# Mutating a minibinder against a Corynebacterium DUF1877 family protein

Target, the DUF1877 family protein: MIVPYYFELSDEQLASLQAAPDEDTATDIVFEWLEEEDDTEVEDYIEFDKAPHFAAEYFTEHDPSLIPAIYGVTTIVEDPPVLISTAQEAAEFAEKLAAVAPTIDDYDVLEVVTGLADFYSKAAAAGHAVCIVCN

Starting binder: SAADSKLGRRLQRQMKYQVKYSTNPEFRALIAEYAARIAAARTDAEIERLLRELLRRAGGIEPEMSKRDLRHIKRLYNQLY

Computed backbone of the complex, before any changes:
Amino acid sequence: MIVPYYFELSDEQLASLQAAPDEDTATDIVFEWLEEEDDTEVEDYIEFDKAPHFAAEYFTEHDPSLIPAIYGVTTIVEDPPVLISTAQEAAEFAEKLAAVAPTIDDYDVLEVVTGLADFYSKAAAAGHAVCIVCN
Amino acid sequence: SAADSKLGRRLQRQMKYQVKYSTNPEFRALIAEYAARIAAARTDAEIERLLRELLRRAGGIEPEMSKRDLRHIKRLYNQLY
């Protein structure tokens, strides 16, 4: 199954993505960024293999309002899924994920929730939007 | 048709970047071969068969692949499993 990749968008990247004239252009822009980060010794994206899907199943039952923290808020591309969340949405997700983490018994879900809480906290502190790409 | 398939479109995009960025000529040639065969495929079942065959053959060159090439193999694997 395809899995989500998470990375921060600089203001320039967000503007370029929003200015894309169609979904194919938006997809190519995002995939070129993902490939550029792969060229460095330090990868600026995070991923948790299939575990985000388990976190989404957990939140479907326990708090559906946190599903967008897993998959993103605003759809840019339907297929493959490419979504964004604003810096403000990242701040809200960081707070909500940190608050719910102590109640989670499933280690795979907890690892994703704490990792994403940290990721969203960093993005919010930088004033950055975030991008979620399922690939 | 394969041209209208979600699976076919995802694979063609992934394979484009694998050919563009890989420094391993054997891997690039293997990916280019299967990109062409998958483009000609008529059904998702045929695409899945070709992808399984690709993954099996890629296993024969895996010890010499870069971290990037191995990550791309994982992304192809995720389309099946």

Every structure and every effect on binding here is computed, not measured.

## 1. p.Tyr17Asp + p.Arg75Lys + p.Gln79Met

True or false: compared with the parent (the best binder so far), these mutations barely change predicted binding.

Result: False; it deteriorates sharply, with no reliable pose. In the parent, Tyr17 on helix 1 hydrogen-bonds to target Asp28 and lies against target Phe31, Glu32 and Glu35. Aspartate would bring negative charge to this acidic surface, a plausible cause, though the helix 4 mutations may contribute.

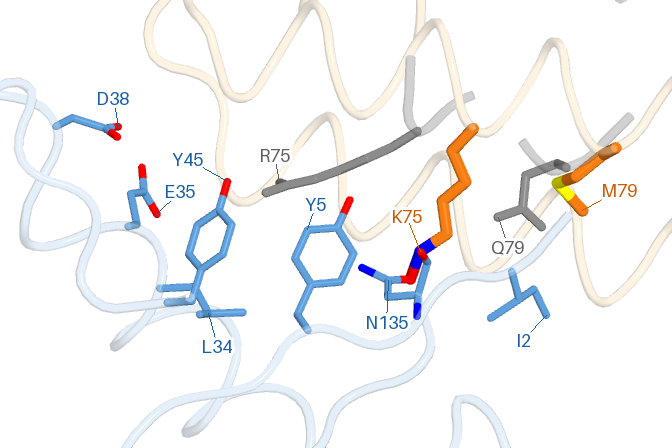
p.Arg75Lys and p.Gln79Met near target Ile2, Glu35, Asp38 and Asn135, with old side chains gray, new ones orange and target residues blue. These views use one predicted model apiece and draw its polar contacts as dashes; the description keeps to bonds found in a majority of the models.

## 2. p.Arg13Leu + p.Tyr21Gly

Does this pair cost any predicted binding?

Result: No, it gains binding and becomes the parent. On helix 1, Leu13 gives up arginine's salt bridges to target Asp24 and Asp28, keeps contact with target Thr27 and Phe31, and reaches Pro80. Gly21 loses tyrosine's hydrogen bond to target Glu32. Better nonpolar packing may outweigh these losses, but neither mutation is tested alone.

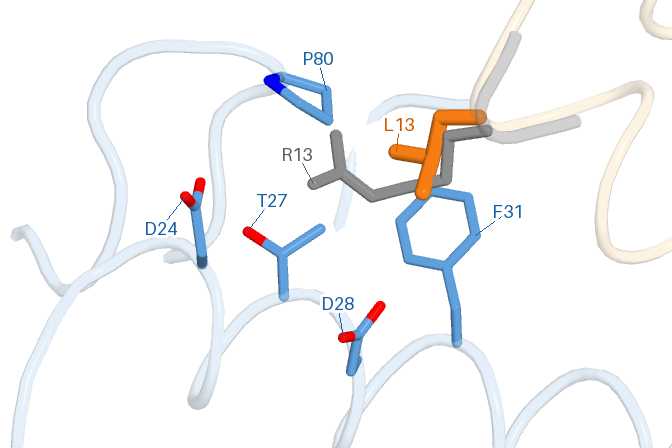
p.Arg13Leu beside target Thr27, Phe31 and Pro80.

## 3. p.Gln14Asn + p.Arg75Asn + p.Asn78Val

Should this be considered a gain-of-binding variant?

Result: No, predicted binding collapses and no dependable pose emerges. The parent's Gln14 hydrogen-bonds to target Asn135, while its Arg75 engages target Tyr5, Tyr45 and Asp38. Asparagine may be too short at either position. Val78 also alters a residue whose backbone pairs with target Met1.

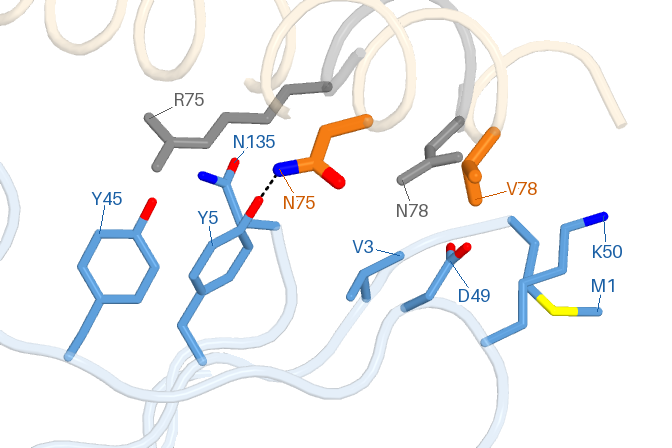
p.Asn78Val and p.Arg75Asn near target Met1, Tyr5 and Tyr45.

## 4. p.Tyr17Leu + p.Arg68Glu + p.Gln79Asn

Rate this variant's predicted effect: helps, hurts, or neutral?

Result: Hurts badly, leaving the pose uncertain. Arg68 on helix 4 forms salt bridges with target Glu35 and Asp39, which glutamate would probably repel. Leu17 also lacks the hydroxyl that bonds to target Asp28.

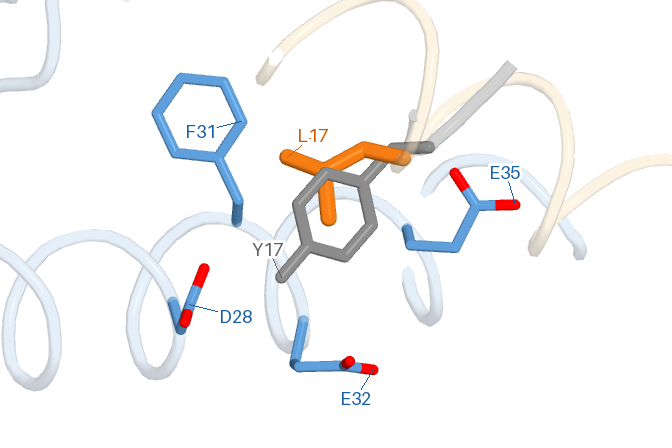
p.Tyr17Leu overlaid on the parent's pose, near target Asp28, Phe31 and Glu35.

## 5. p.Leu13Asp

What is the predicted impact on binding strength?

Result: It falls steeply, and the binder finds no convincing pose. Leu13 rests on target Thr27, Phe31 and Pro80. A short, charged aspartate likely covers that patch poorly and is repelled by nearby target Asp28.

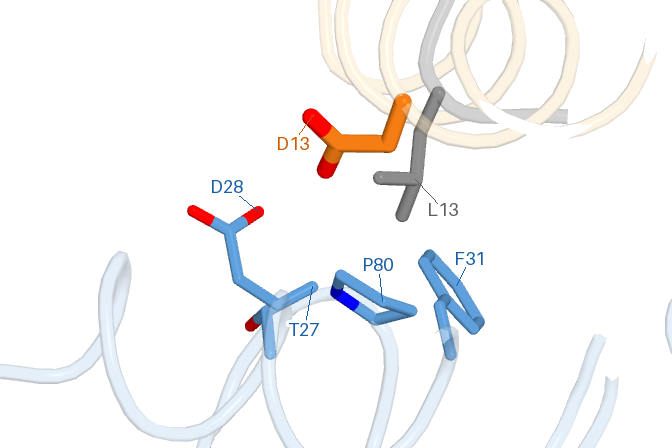
p.Leu13Asp beside target Thr27, Asp28, Phe31 and Pro80.

## 6. p.Lys16Arg + p.Asn78Asp

Is this variant worth pursuing for binding?

Result: No, it is predicted to bind far worse, without a trustworthy pose. Arginine could in principle keep Lys16's salt bridge to target Asp28. Suspicion therefore leans toward Asp78, a new negative charge near target Asp49.

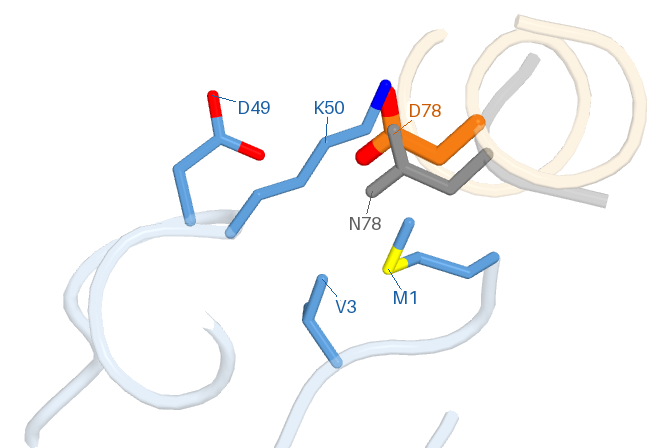
p.Asn78Asp overlaid on the parent's pose, near target Met1, Asp49 and Lys50.

## 7. p.Arg10Tyr

True or false: this mutation changes predicted binding very little.

Result: False; it deteriorates greatly, and no clear pose remains. Arg10 on helix 1 forms a salt bridge with Asp79 in a target loop. Neutral, bulky tyrosine cannot replace that pairing and may fit the loop poorly.

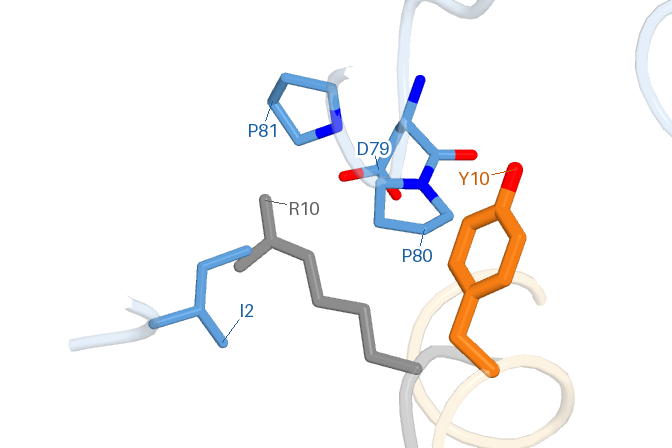
p.Arg10Tyr overlaid on the parent's pose, near target Ile2 and Asp79.

## 8. p.Leu13Tyr + p.Gly21Tyr

Does this pair cost any predicted binding?

Result: Yes, a great deal, although both tyrosines make hydrogen bonds, Tyr13 to target Asp24 and Tyr21 to target Glu32. Position 13 loses target Pro80, and binder Arg68 loses target Asp38 and Asp39 while other contacts form. The larger rings may shift how the binder sits.

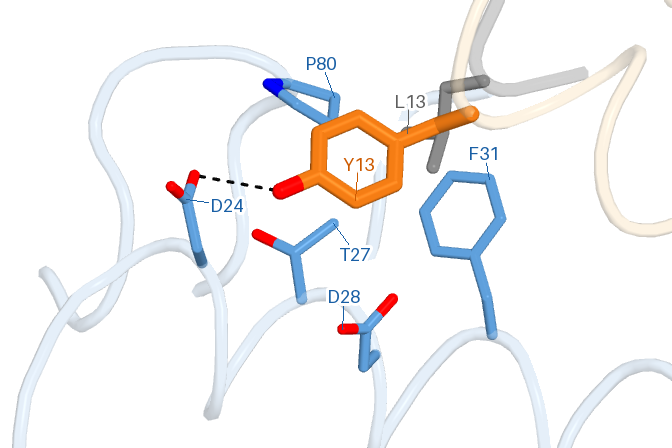
p.Leu13Tyr beside target Asp24, Phe31 and Pro80.

## 9. p.Tyr17Arg + p.Arg71Gln + p.Lys74Arg

Should this be considered a gain-of-binding variant?

Result: No, predicted binding drops heavily, with no settled pose. Arg17 removes the aromatic ring lying against target Phe31, and Gln71 removes the charge that pairs with target Asp38 and Glu43. Either could matter, while Arg74 at least keeps a positive charge for target Asp49.

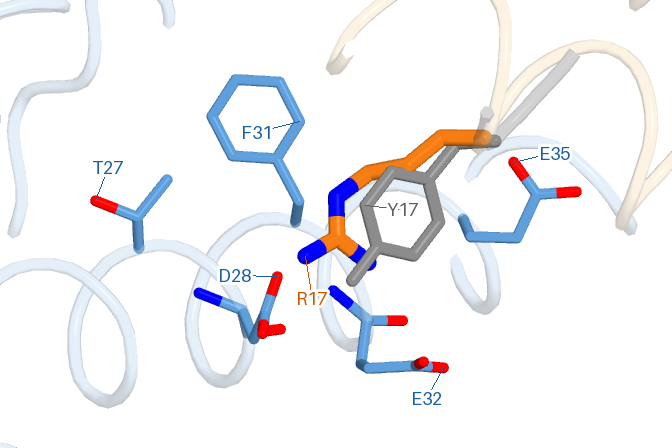
p.Tyr17Arg overlaid on the parent's pose, near target Asp28, Phe31 and Glu32.

## 10. p.Lys20Tyr + p.Arg71Asp

Rate this pair's predicted effect: helps, hurts, or neutral?

Result: Hurts severely; the binder cannot be placed reliably. Tyr20 forfeits lysine's salt bridge to target Glu32, and Asp71 reverses the charge facing target Asp38 and Glu43. Both plausibly weaken attraction to this acidic face.

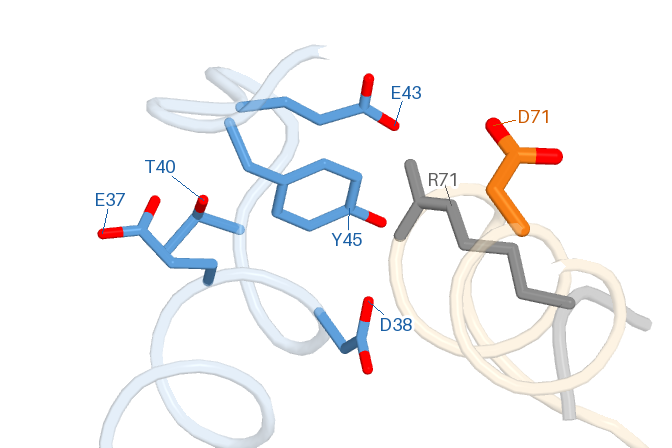
p.Arg71Asp overlaid on the parent's pose, near target Asp38 and Glu43.

## 11. p.Arg10Lys + p.Lys20Ser + p.Arg68His

What is the predicted impact on binding strength?

Result: It decreases sharply, and the pose is unresolved. Lys10 stays positive, but serine and largely neutral histidine are unlikely to sustain the parent's salt bridges to target Glu32, Glu35 and Asp39. Their separate effects are unknown.

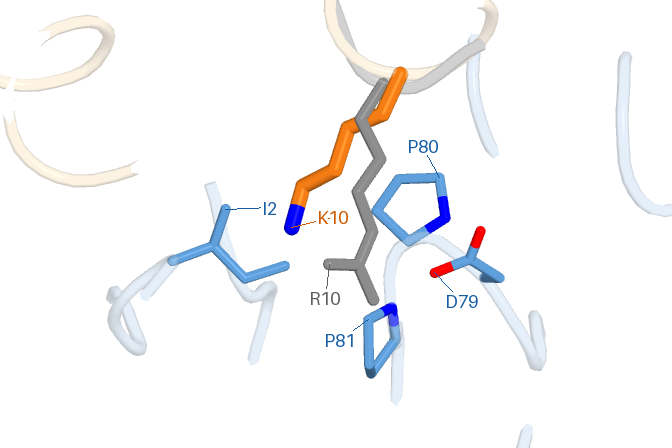
p.Arg10Lys overlaid on the parent's pose, near target Asp79 and Pro80.

## 12. p.Lys67Arg + p.Arg75His

Is this variant worth pursuing for binding?

Result: No, it is predicted to bind worse. His75 still contacts target Tyr5 and Asn135 but loses arginine's links to target Asp38 and Tyr45. Arg67 makes no lasting contact, and binder Arg68 loses its salt bridge to target Asp39. Weaker charge pairing along helix 4 may be responsible.

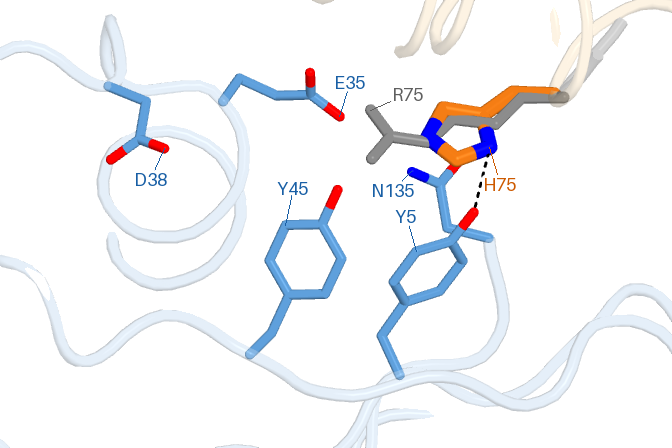
p.Arg75His beside target Tyr5, Asp38, Tyr45 and Asn135.

## 13. p.Lys6Arg + p.Tyr77Trp + p.Asn78Ala

True or false: these mutations change predicted binding very little.

Result: False; it deteriorates greatly, with no credible pose. In the parent, Lys6 rests on target Asp79, Tyr77 grazes target Lys50, and Asn78 bonds to target Met1 through backbone atoms that alanine also has. These contacts do not explain the loss.

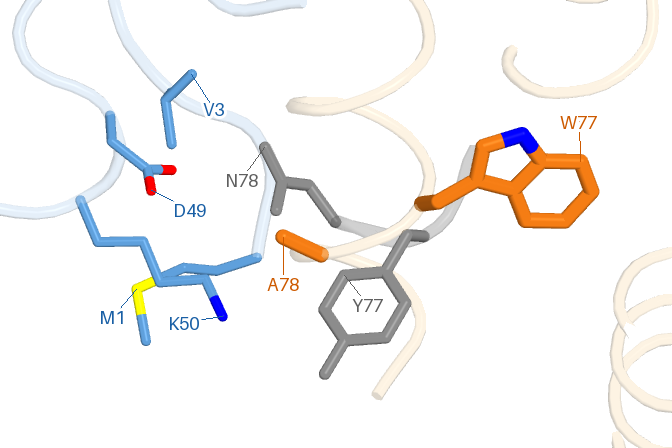
p.Asn78Ala and p.Tyr77Trp overlaid on the parent's pose, near target Met1 and Lys50.

## 14. p.Leu13Arg + p.Arg71Lys

Does this pair cost any predicted binding?

Result: Yes, binding weakens. Arg13 recovers its salt bridges to target Asp24 and Asp28 but loses Pro80. Lys71 keeps target Glu43 but loses Asp38. This fits a preference for leucine at binder position 13, without proving it.

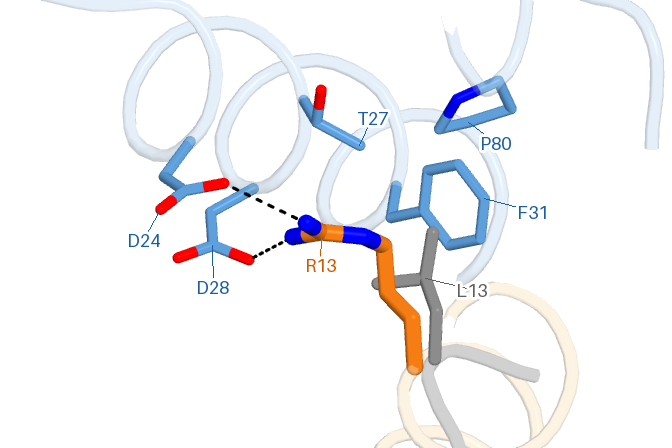
p.Leu13Arg beside target Asp24, Asp28, Phe31 and Pro80.

## 15. p.Arg71Lys + p.Gln79Tyr

Should this be considered a gain-of-binding variant?

Result: No, predicted binding is far weaker. Lys71 keeps the salt bridges to target Asp38 and Glu43 but loses arginine's backbone hydrogen bond. Tyr79 settles against target Ile2, and binder Arg75 stops packing against target Asn135. Such modest changes hardly explain so large a drop.

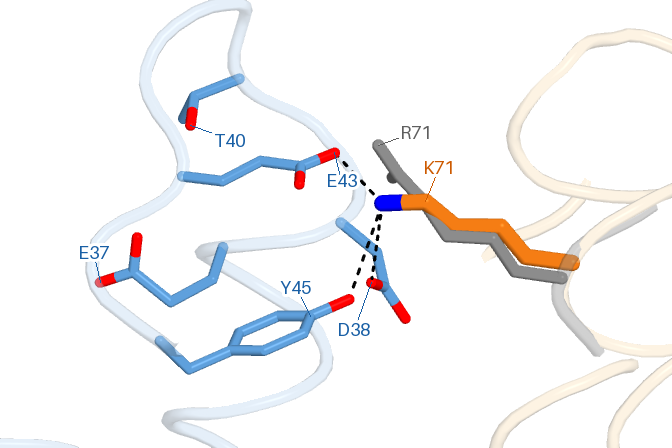
p.Arg71Lys beside target Asp38, Glu43 and Tyr45.

## 16. p.Arg68Lys

Rate this mutation's predicted effect: helps, hurts, or neutral?

Result: Helps, and this becomes the parent. Lys68 preserves the salt bridges to target Glu35 and Asp39 and the contact with Asp38, and now also packs against Glu35. The slimmer side chain may fit this acidic cluster better while supplying the same charge.

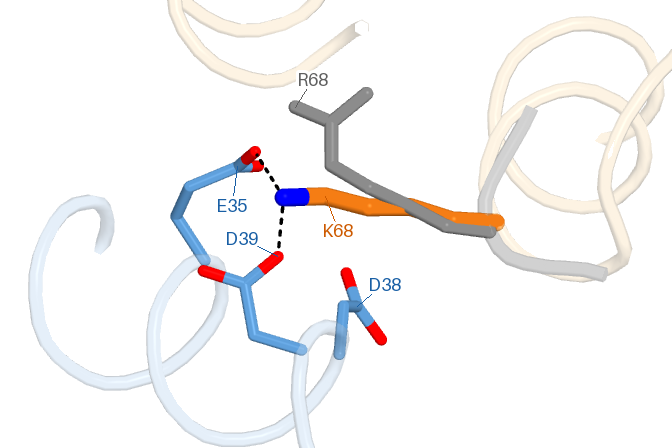
p.Arg68Lys beside target Glu35, Asp38 and Asp39.

## 17. p.Glu48Lys + p.Glu64Gly + p.Arg71Lys

What is the predicted impact on binding strength?

Result: It increases, and all three mutations are kept. Lys71 retains the salt bridges to target Asp38 and Glu43, trading a backbone hydrogen bond for one to target Tyr45. Binder Lys67 and Lys68 gain hydrogen bonds to the target's backbone. Positions 48 and 64 on helix 3 make no stable contact, but removing their negative charges may favor an acidic partner. Lys71 also appears in two weaker variants, so it cannot take the credit alone.

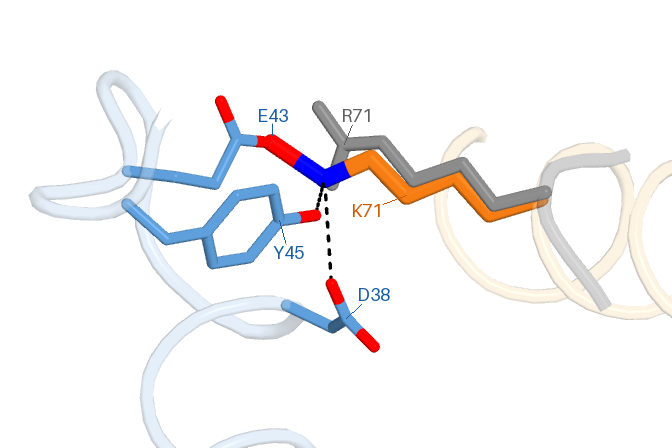
p.Arg71Lys beside target Asp38, Glu43 and Tyr45.

## What does this target want from a binder?

The best design carries p.Arg13Leu + p.Tyr21Gly + p.Glu48Lys + p.Glu64Gly + p.Arg68Lys + p.Arg71Lys. It is predicted to bind far better than the starting binder, with a confidently modelled interface.

Final binder: SAADSKLGRRLQLQMKYQVKGSTNPEFRALIAEYAARIAAARTDAEIKRLLRELLRRAGGIEPGMSKKDLKHIKRLYNQLY

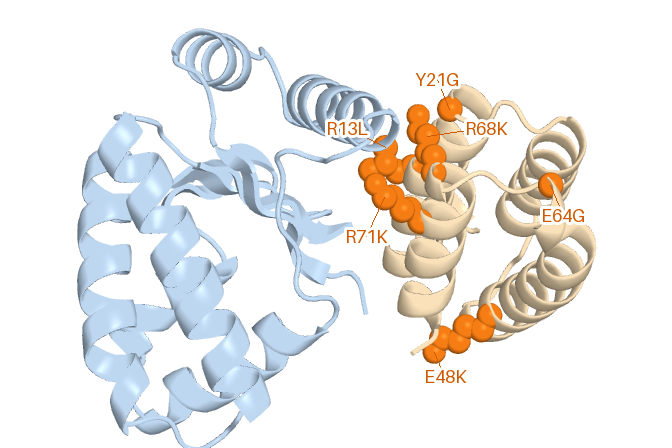
The final complex, with the target pale blue, the binder pale orange and side chains that differ from the start as orange spheres.

The predictions favor positive side chains around a small nonpolar patch. On binder helix 1, Leu13 and aromatic Tyr17 cover target Phe31, while Arg10, Lys16 and Lys20 pair with target Asp79, Asp28 and Glu32.

On helix 4, they favor lysines at 67, 68, 71 and 74, facing target Glu35, Asp38, Asp39, Glu43 and Asp49. Long, charged Arg75 links target Asp38 with Tyr5 and Tyr45, and polar Asn78 meets target Met1 and Asp49. Many of these preferences are inferred from combined mutations.

The predictions argue against placing acidic residues on the binding face, removing its positive charges, or adding bulky rings at binder positions 10, 13 and 79. An extra hydrogen bond or salt bridge does not by itself guarantee better predicted binding.